# Designing a minibinder against ribosomal protein S12

The target was the 40S ribosomal protein S12 from Oxymonadida.

Target sequence: MTADPIAQVEVPAQPPLTLEGALQSILRSALVHGKLHRGVREVCKALDKGRLTLCVLASSCDEQSYVKLVEALCKQRNVPILRVESGQDLGQWVGLCKIDKDGKARKIVNCSVAGITDVGIDKESYKFISEYLNKSNN

Starting binder sequence: NNSKRARIKILLEELAEMIKNDENASEEDEKIIKKIIRLFKNGASEEEIKKEFKKLSSKYEEFLEIFEIFIQ

The predicted pose of the binder on its target:
Amino acid sequence: MTADPIAQVEVPAQPPLTLEGALQSILRSALVHGKLHRGVREVCKALDKGRLTLCVLASSCDEQSYVKLVEALCKQRNVPILRVESGQDLGQWVGLCKIDKDGKARKIVNCSVAGITDVGIDKESYKFISEYLNKSNN
Amino acid sequence: NNSKRARIKILLEELAEMIKNDENASEEDEKIIKKIIRLFKNGASEEEIKKEFKKLSSKYEEFLEIFEIFIQ
Repeated sequence: MTADPIAQVEVPAQPPLTLEGALQSILRSALVHGKLHRGVREVCKALDKGRLTLCVLASSCDEQSYVKLVEALCKQRNVPILRVESGQDLGQWVGLCKIDKDGKARKIVNCSVAGITDVGIDKESYKFISEYLNKSNN
Repeated sequence: NNSKRARIKILLEELAEMIKNDENASEEDEKIIKKIIRLFKNGASEEEIKKEFKKLSSKYEEFLEIFEIFIQ
């Protein structure tokens, strides 16, 4: 697949202009650098060890009881929570899928909970997310 | 650091709420969670609490797995 000329113009990447863009950027960086935890079990383990710095929750998930557990644990640890609507989208963004010959994601597994242990891997995206979260809480 | 006990308390409170709100929860699961919380408040060993936890319906198995993570 040849590189899209528009995508090449984005390097070095400008700060994300949207919340979704910032989120996708930091999740990709966390995945590549081994700082990403996916699913309730991994996220709870990272919370238990005091290593989680950002938590992402999908509101479309049927497992609301486990989401409430993660929410309570995050509040205890003062870990910021970012909510997204689609567990399918989150699953794709955190790499719970297979990429076919055409570069399209297939066999996407829903993801209800993800967490990042080091947001310094993408400080610009984290700054955008933090500012968004501060405005939402005011 | 927040203590292990505080995290276990949160886990048990959320599990109790899940069982309370589950229309299909058995009376046995309701009795078991009440006993677990009583054991926890009275300072029972983690192993004794784990034994009771294993008696719960398998639909709560992920809570048991998280409990096991917290006590290690």

All structures and effects on binding described here were computed rather than measured, and they may be mistaken.

## The contacts around target Tyr66, Asp48 and Leu69

The first candidate had methionine in place of binder Tyr60, a loop residue that only grazed target Tyr66. It ranked far lower than the starting design, which remained the reference, the best design so far and the basis for the next candidate. The altered binder could not be placed on the target with confidence. So faint a contact does not explain so large a loss, although the tyrosine ring may have supported the loop leading into helix 4.

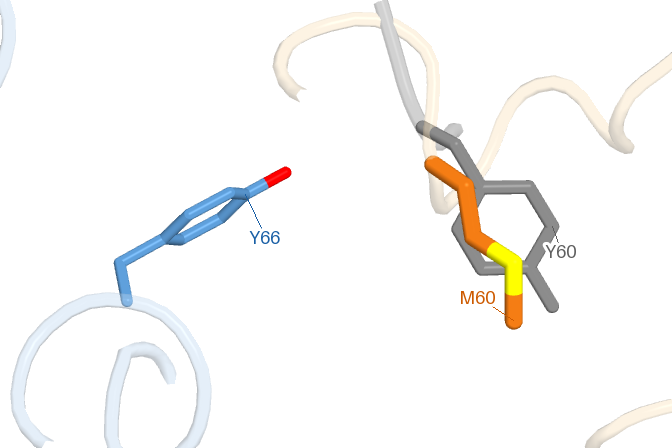
Methionine in place of binder Tyr60 beside target Tyr66, with the old side chain in gray, the new one in orange and the target residue in blue. Only one of the repeated predictions is pictured each time, with dashes for its possible hydrogen bonds; the text follows the consensus of the predictions, so the two can differ.

The next candidate combined arginine in place of Ala6, in binder helix 1, with glutamine in place of Glu62, in helix 4. Ala6 had brushed target Gln76, and Glu62 had rested against target Tyr66. The pair was predicted to be harmless but offered no gain, and it was not kept. Both new residues made the same contacts as the old ones, suggesting that position 62 did not need a negative charge to lie against the tyrosine.

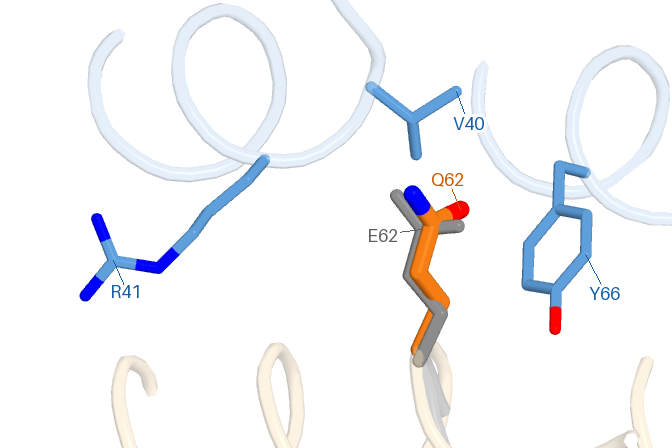
Glutamine in place of binder Glu62, with target Val40, Arg41 and Tyr66.

Lysine in place of Arg7 was then paired with tyrosine in place of Ile69. From binder helix 1, Arg7 had formed a salt bridge with target Asp48 and lain against Leu73, close to the like charge of Arg77. From helix 4, Ile69 had touched target Arg41 and Lys45. This candidate ranked lower and was set aside. Lys7 preserved the salt bridge but lost Leu73, while Tyr69 met Lys45 and Asp48 and no longer touched Arg41. Either the shorter reach of lysine or the bulk of tyrosine could have been responsible.

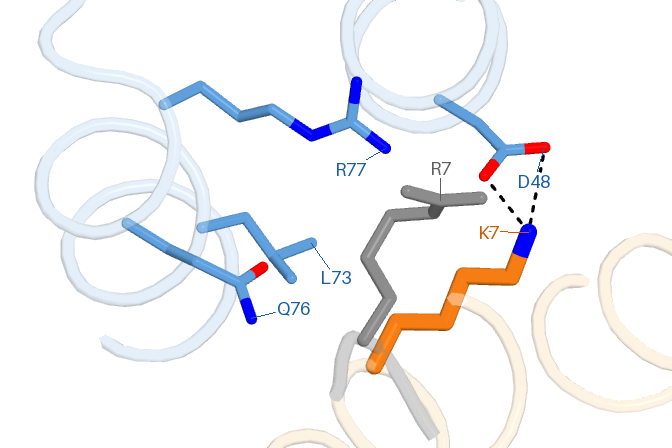
Lysine in place of binder Arg7, with target Asp48, Leu73, Gln76 and Arg77.

Neighbors in binder helix 1 changed together, with methionine in place of Ile10 and lysine in place of Leu11. Ile10 had nestled among target Ala72, Leu73 and Gln76, and Leu11 had contacted target Leu69. The combination was predicted to be very harmful, so the reference stood. No reliable model of the complex emerged. A charge beside Leu69 and a more flexible chain at position 10 could each have disturbed this largely nonpolar patch.

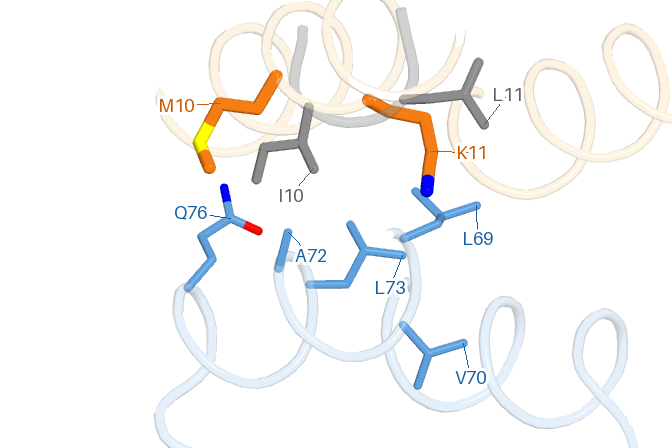
Methionine and lysine in place of binder Ile10 and Leu11, superimposed on the earlier pose beside target Leu69, Val70, Ala72, Leu73 and Gln76.

Methionine in place of binder Tyr60 appeared again, now with tryptophan in place of Glu14 in helix 1. Glu14 had lain against target Lys68 and Leu69, and Tyr60 at the edge of target Tyr66. The candidate ranked lower than the reference and was discarded. Trp14 covered target Ser65, Tyr66 and Leu69 and made a hydrogen bond to the Ser65 backbone, whereas Met60 had no lasting contact. Elsewhere, binder Glu62 gained a hydrogen bond to Tyr66, but binder Phe63 lost target Leu69 and binder Ile66 lost target Cys44. Because the penalty was smaller than with Met60 alone, the broad tryptophan ring may have offset part of the damage.

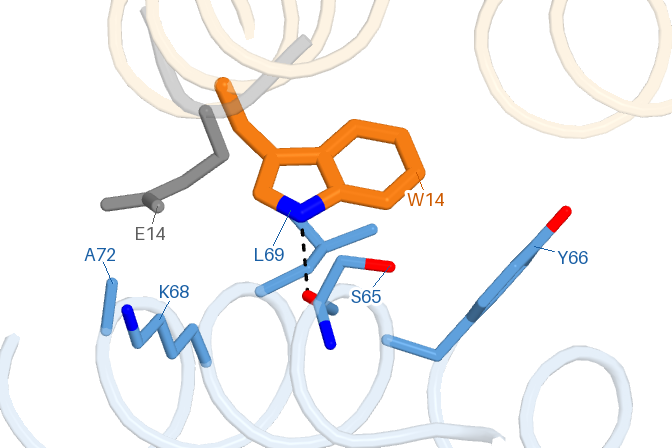
Tryptophan in place of binder Glu14, with target Ser65, Tyr66, Lys68, Leu69 and Ala72.

## The surface from target Cys44 to Leu73 and Arg77

Threonine in place of Ile66 altered a residue of binder helix 4 that sat against target Cys44. This substitution was predicted to be harmful and was not retained. Thr66 still reached Cys44, so the cause was not simply a missing contact. Threonine is branched like isoleucine but is smaller and carries a hydroxyl group, which probably suited this weakly polar spot less well.

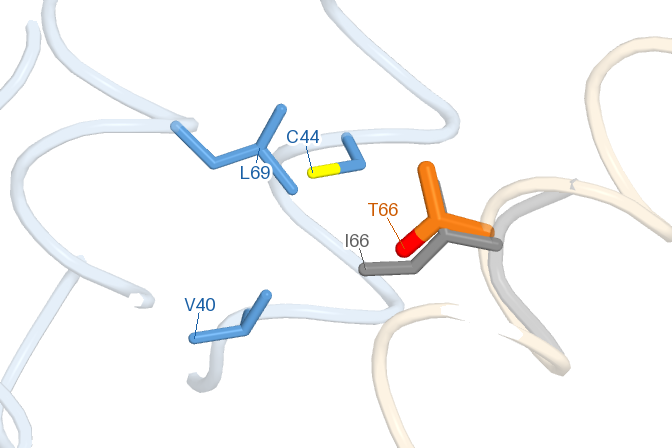
Threonine in place of binder Ile66, with target Val40, Cys44 and Leu69.

Near the start of binder helix 1, threonine was put in place of Asn2, which had made only glancing contact with target Gln76 and Arg77. The ranking was about the same, and the reference was unchanged. Thr2 had no persistent partner on the target, which implied that the asparagine's contacts had contributed little.

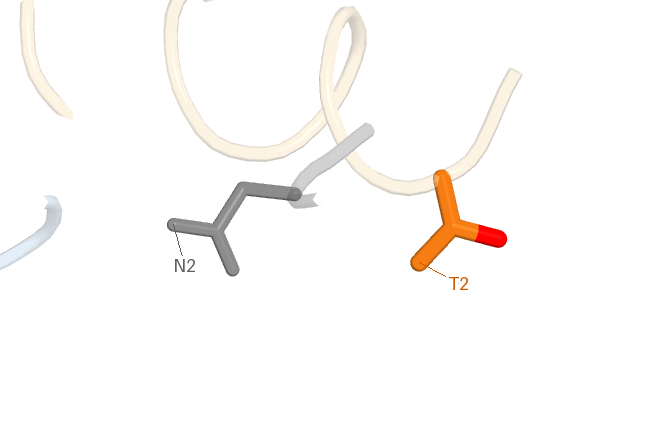
Threonine in place of binder Asn2, with the old binder superimposed on the new pose and no target residue near enough to draw.

Another candidate carried lysine in place of binder Arg7 and valine in place of Phe70 in helix 4. Arg7 had paired with target Asp48 and touched Leu73, while the Phe70 ring had spanned target Cys44, Asp48 and Leu73. It ranked far lower and was dropped. The prediction yielded no dependable binding arrangement. The earlier candidate with Lys7 had still docked, so suspicion fell on valine, which is too small to cover the same surface as phenylalanine. Neither substitution was tested alone, however.

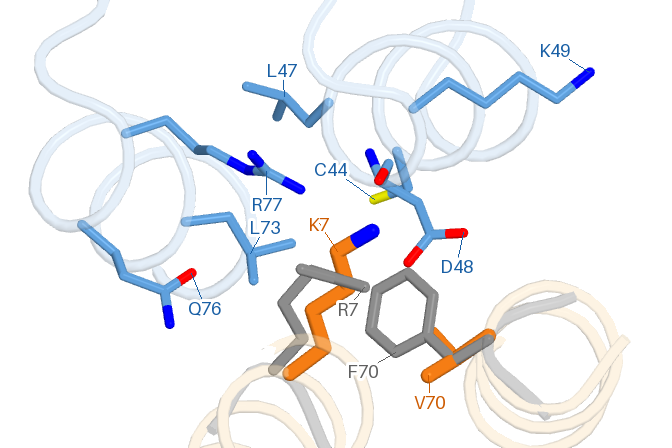
Lysine and valine in place of binder Arg7 and Phe70, overlaid on the earlier pose with target residues including Cys44, Asp48, Leu73 and Arg77.

Valine in place of binder Ile10 came together with threonine in place of Asn2. The isoleucine had contacted target Ala72, Leu73 and Gln76, and the asparagine had skimmed Gln76 and Arg77. The pair was predicted to be harmful and was not carried forward. Val10 kept Ala72 and Leu73 but fell short of Gln76, and binder Arg7 lost its contact with Leu73. Meanwhile, Thr2 settled against Gln76 and Arg77, and the backbone of binder Ala6 gained a hydrogen bond to Gln76. Since Thr2 alone had been harmless, the likelier cause was valine, whose side chain is one carbon smaller and may have left the site underfilled.

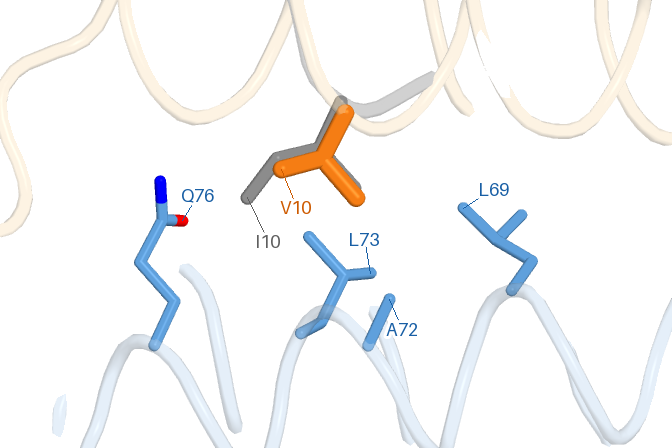
Valine in place of binder Ile10, with target Leu69, Ala72, Leu73 and Gln76.

The binder next received tryptophan in place of Ile10 and methionine in place of Phe70. Both original residues had leaned on target Leu73, with Ile10 extending to Ala72 and Gln76, and Phe70 to Cys44 and Asp48. This design ranked far below the reference and was rejected. Its position on the target was too uncertain to assign contacts. Tryptophan may have crowded its site, or methionine may have been a poor replacement for a flat, rigid ring.

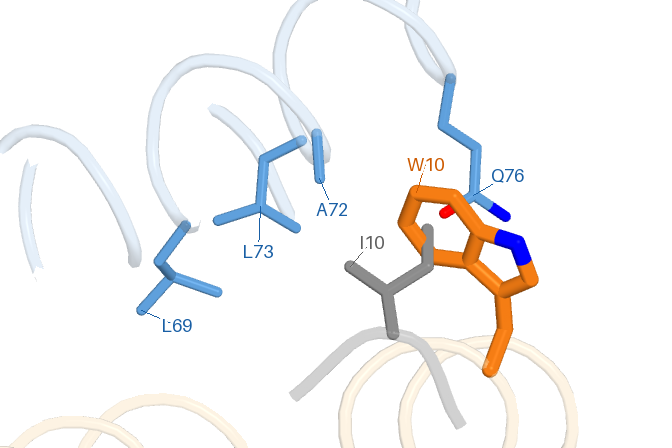
Tryptophan in place of binder Ile10, with target Leu69, Ala72, Leu73 and Gln76.

Arginine in place of Asn2 and glutamate in place of Ser3 added charges to the tip of binder helix 1. Asn2 had lightly touched target Gln76 and Arg77, and Ser3 had made no regular contact. The candidate ranked higher and became the reference. Glu3 formed a salt bridge with target Arg77, while Arg2 found no stable partner. The glutamate was the more plausible contributor, perhaps also easing the repulsion between binder Arg7 and target Arg77, but this comparison could not separate the substitutions.

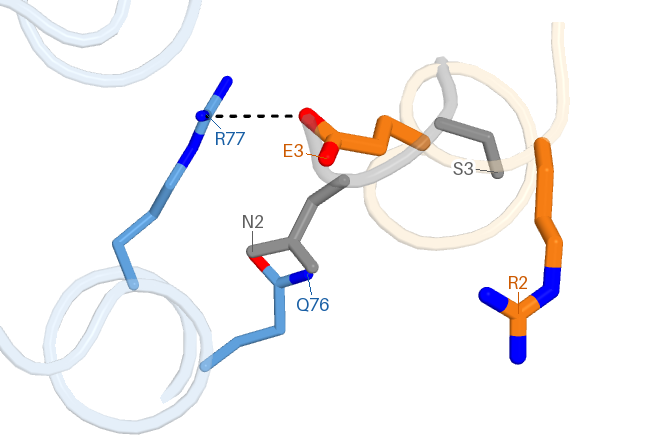
Glutamate in place of binder Ser3 and arginine in place of Asn2, with target Gln76 and Arg77.

## The helices behind and facing target Leu69 and Tyr66

Tyrosine in place of Lys20, in binder helix 1, was combined with leucine in place of Ile36, in helix 2. Neither original residue had been in sustained contact with the target. Together the substitutions were predicted to be harmful, and they were left behind. The new residues also stayed clear of the target, but binder Leu11 lost its contact with target Leu69. A shift within the helical bundle was possible, though the contacts alone did not establish a cause.

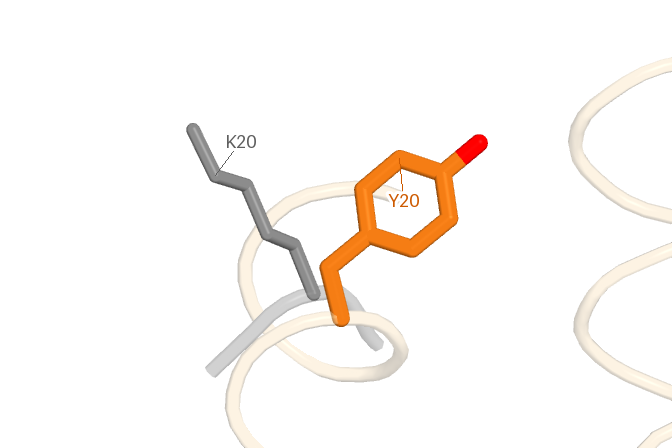
Tyrosine in place of binder Lys20, with no target residue close enough to be shown.

Valine in place of binder Leu11 shortened a side chain that had rested on target Leu69. The substitution was predicted to be harmless, with no advantage that would change the reference. Val11 only just reached Leu69, while binder Glu3 gained a hydrogen bond to target Gln76 and binder Ile66 gained contact with target Val40. Close packing from position 11 therefore seemed dispensable, or at least replaceable by small adjustments elsewhere.

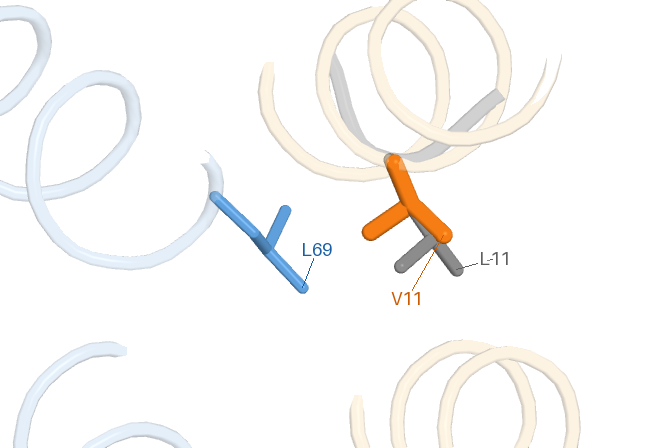
Valine in place of binder Leu11, beside target Leu69.

At the start of binder helix 4, a candidate had isoleucine in place of Glu61 and asparagine in place of Glu62. Glu61 had grazed target Tyr66, and Glu62 had lain against it. The result ranked about level with the reference and was not adopted. Ile61 made no consistent contact, and Asn62 stayed against Tyr66 and added a hydrogen bond to it. Binder Leu11 again lost target Leu69, this time without a net penalty. Neither negative charge appeared essential, in agreement with the earlier glutamine at position 62.

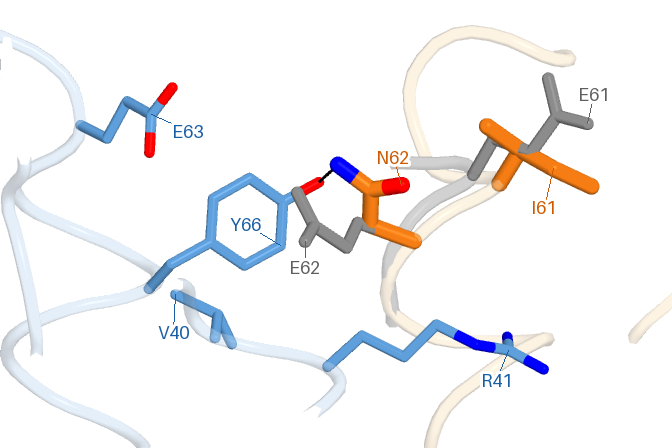
Asparagine and isoleucine in place of binder Glu62 and Glu61, with target Val40, Arg41, Glu63 and Tyr66.

Tryptophan in place of Phe63 enlarged a ring on binder helix 4 that had contacted target Tyr66 and Leu69. This was predicted to be helpful, and the candidate took over as the reference. Trp63 retained those contacts, extended to target Ser65 and formed a hydrogen bond with Tyr66. Binder Glu62 and Ile66 also came against target Val40. The indole ring offers both a wider surface and a hydrogen bond donor, which probably suited this mixed polar and nonpolar region.

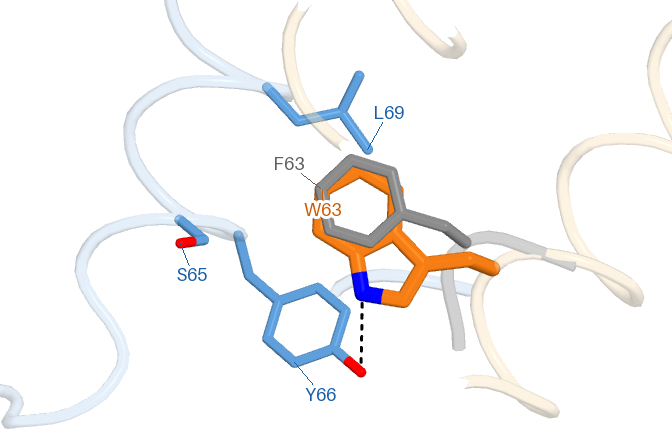
Tryptophan in place of binder Phe63, with target Ser65, Tyr66 and Leu69.

Tryptophan was then introduced in place of binder Leu11, the helix 1 residue lying against target Leu69. The candidate ranked far lower, and leucine stayed. Trp11 still touched Leu69, but the contacts of helix 4 shifted. Binder Ile66 left target Cys44 and met Tyr66 and Leu69, and binder Glu62 lost target Val40. Given that the smaller valine had been tolerated, excess bulk at position 11 had probably pushed the neighboring helix out of position.

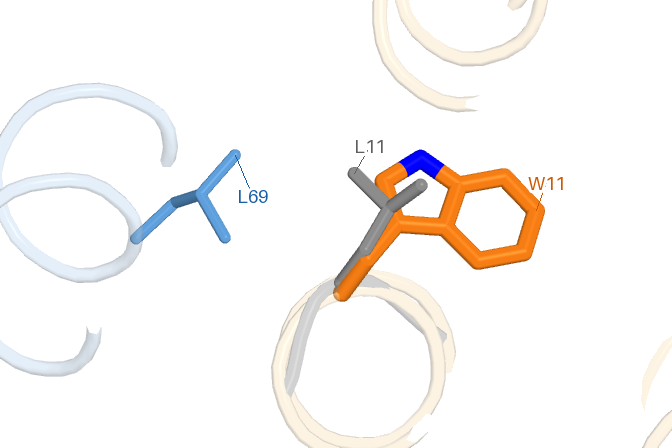
Tryptophan in place of binder Leu11, beside target Leu69.

## The flanks at target Arg41, Ser65 and Gln76

In binder helix 4, isoleucine in place of Trp63 accompanied aspartate in place of Ile69. Trp63 had covered target Ser65, Tyr66 and Leu69, with a hydrogen bond to Tyr66, and in this reference Ile69 had touched target Arg41, Lys45 and Asp48. The pair ranked higher, and both substitutions passed into the new reference. Ile63 kept only Tyr66, while Asp69 formed a salt bridge with Arg41 and remained against Lys45. Binder Arg7 gained a hydrogen bond to the Asp48 backbone and a contact with target Gln76, and binder Met18 reached Tyr66, although binder Glu62 and Ile66 lost target Val40. Placing an acid beside basic residues may have outweighed the loss of the tryptophan's contacts. Isoleucine might also have let the helices settle differently, so the gain could be assigned only to the pair.

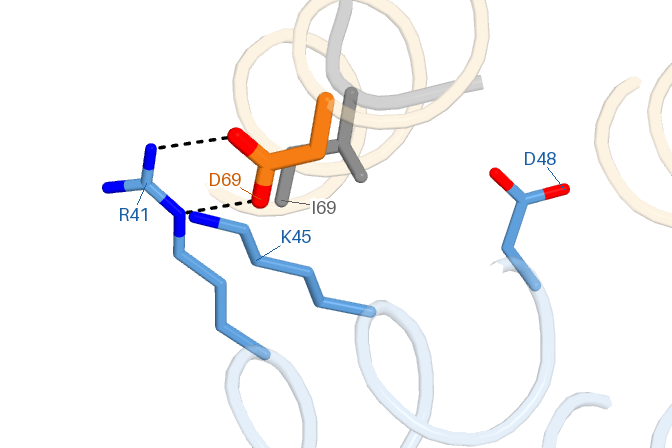
Aspartate in place of binder Ile69, with target Arg41, Lys45 and Asp48.

Lysine in place of Ile10 and phenylalanine in place of Met18 both fell on binder helix 1. Ile10 had fitted against target Ala72, Leu73 and Gln76, and Met18 against target Ser65 and Tyr66. These substitutions were predicted to be very harmful and were not kept. No convincing bound structure was obtained. Burying a charge near Ala72 and Leu73 was a likely cost, consistent with the lower rank of every candidate that replaced Ile10, although the rigid Phe18 ring could also have contributed.

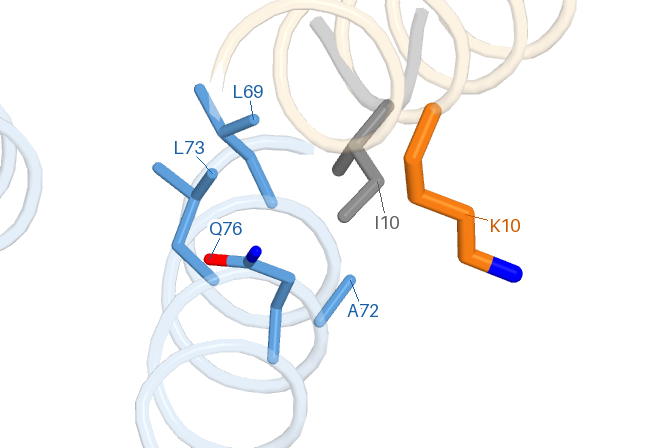
Lysine in place of binder Ile10, superimposed on the earlier pose with target Leu69, Ala72, Leu73 and Gln76.

Asparagine in place of binder Arg2 restored the starting residue where the arginine had made no lasting contact with the target. The reversal was predicted to be harmless, ranking about the same, so the reference kept Arg2. Asn2 likewise had no regular partner. This supported the inference that Glu3 had supplied the earlier gain at the tip of helix 1.

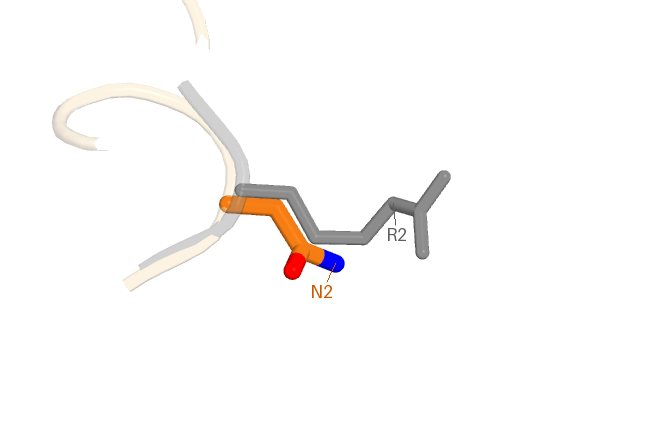
Asparagine in place of binder Arg2, with no target residue near enough to appear.

## The interface as a whole

The best design overall had arginine in place of Asn2, glutamate in place of Ser3, isoleucine in place of Phe63 and aspartate in place of Ile69. It ranked far higher than the starting binder, and its interface was predicted with confidence.

Final binder sequence: NREKRARIKILLEELAEMIKNDENASEEDEKIIKKIIRLFKNGASEEEIKKEFKKLSSKYEEILEIFEDFIQ

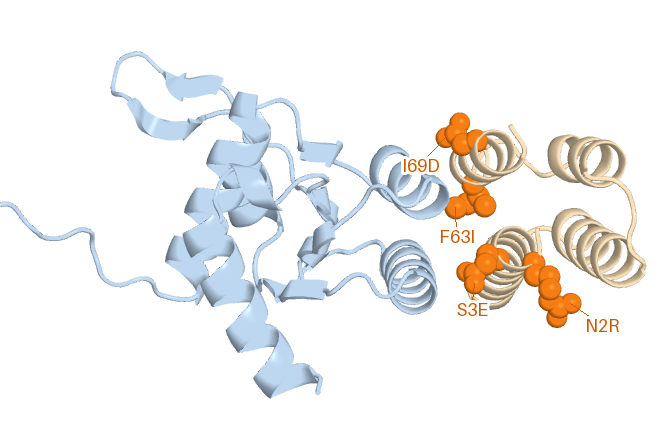
The final complex, with the target in pale blue, the binder in pale orange and the side chains that differ from the start as orange spheres.

The predictions favored a nonpolar center built from binder helices 1 and 4. Ile10 lay against target Ala72, Leu73 and Gln76, Ile66 against target Arg41 and Cys44, and Phe70 across target Cys44, Asp48 and Leu73. Isoleucine was preferred at positions 10 and 66 and an aromatic ring at position 70, although positions 10 and 70 were only changed alongside other residues. Toward target Leu69 and Tyr66, binder position 11 accepted leucine or valine, and position 63 accommodated hydrophobic residues of different sizes. Tryptophan ranked above phenylalanine there, and isoleucine served well together with Asp69.

Around this center, the predictions favored complementary charges. Binder Arg7 paired with target Asp48, and binder Glu65 and Asp69 paired with target Arg41. Glutamate was favored at binder position 3, where it first formed a salt bridge with target Arg77 and, in the final model, a hydrogen bond with Gln76 instead. Binder positions 2, 6, 61 and 62 tolerated the replacements tried.

The clearest changes to avoid, on these predictions, were a bulky ring at binder position 11, a small polar residue at position 66 and methionine in place of the loop residue Tyr60. The paired substitutions also argued, less directly, against resizing Ile10, giving up the Phe70 ring, or introducing a positive charge at position 10 or 11, where the binder faced the target's leucines.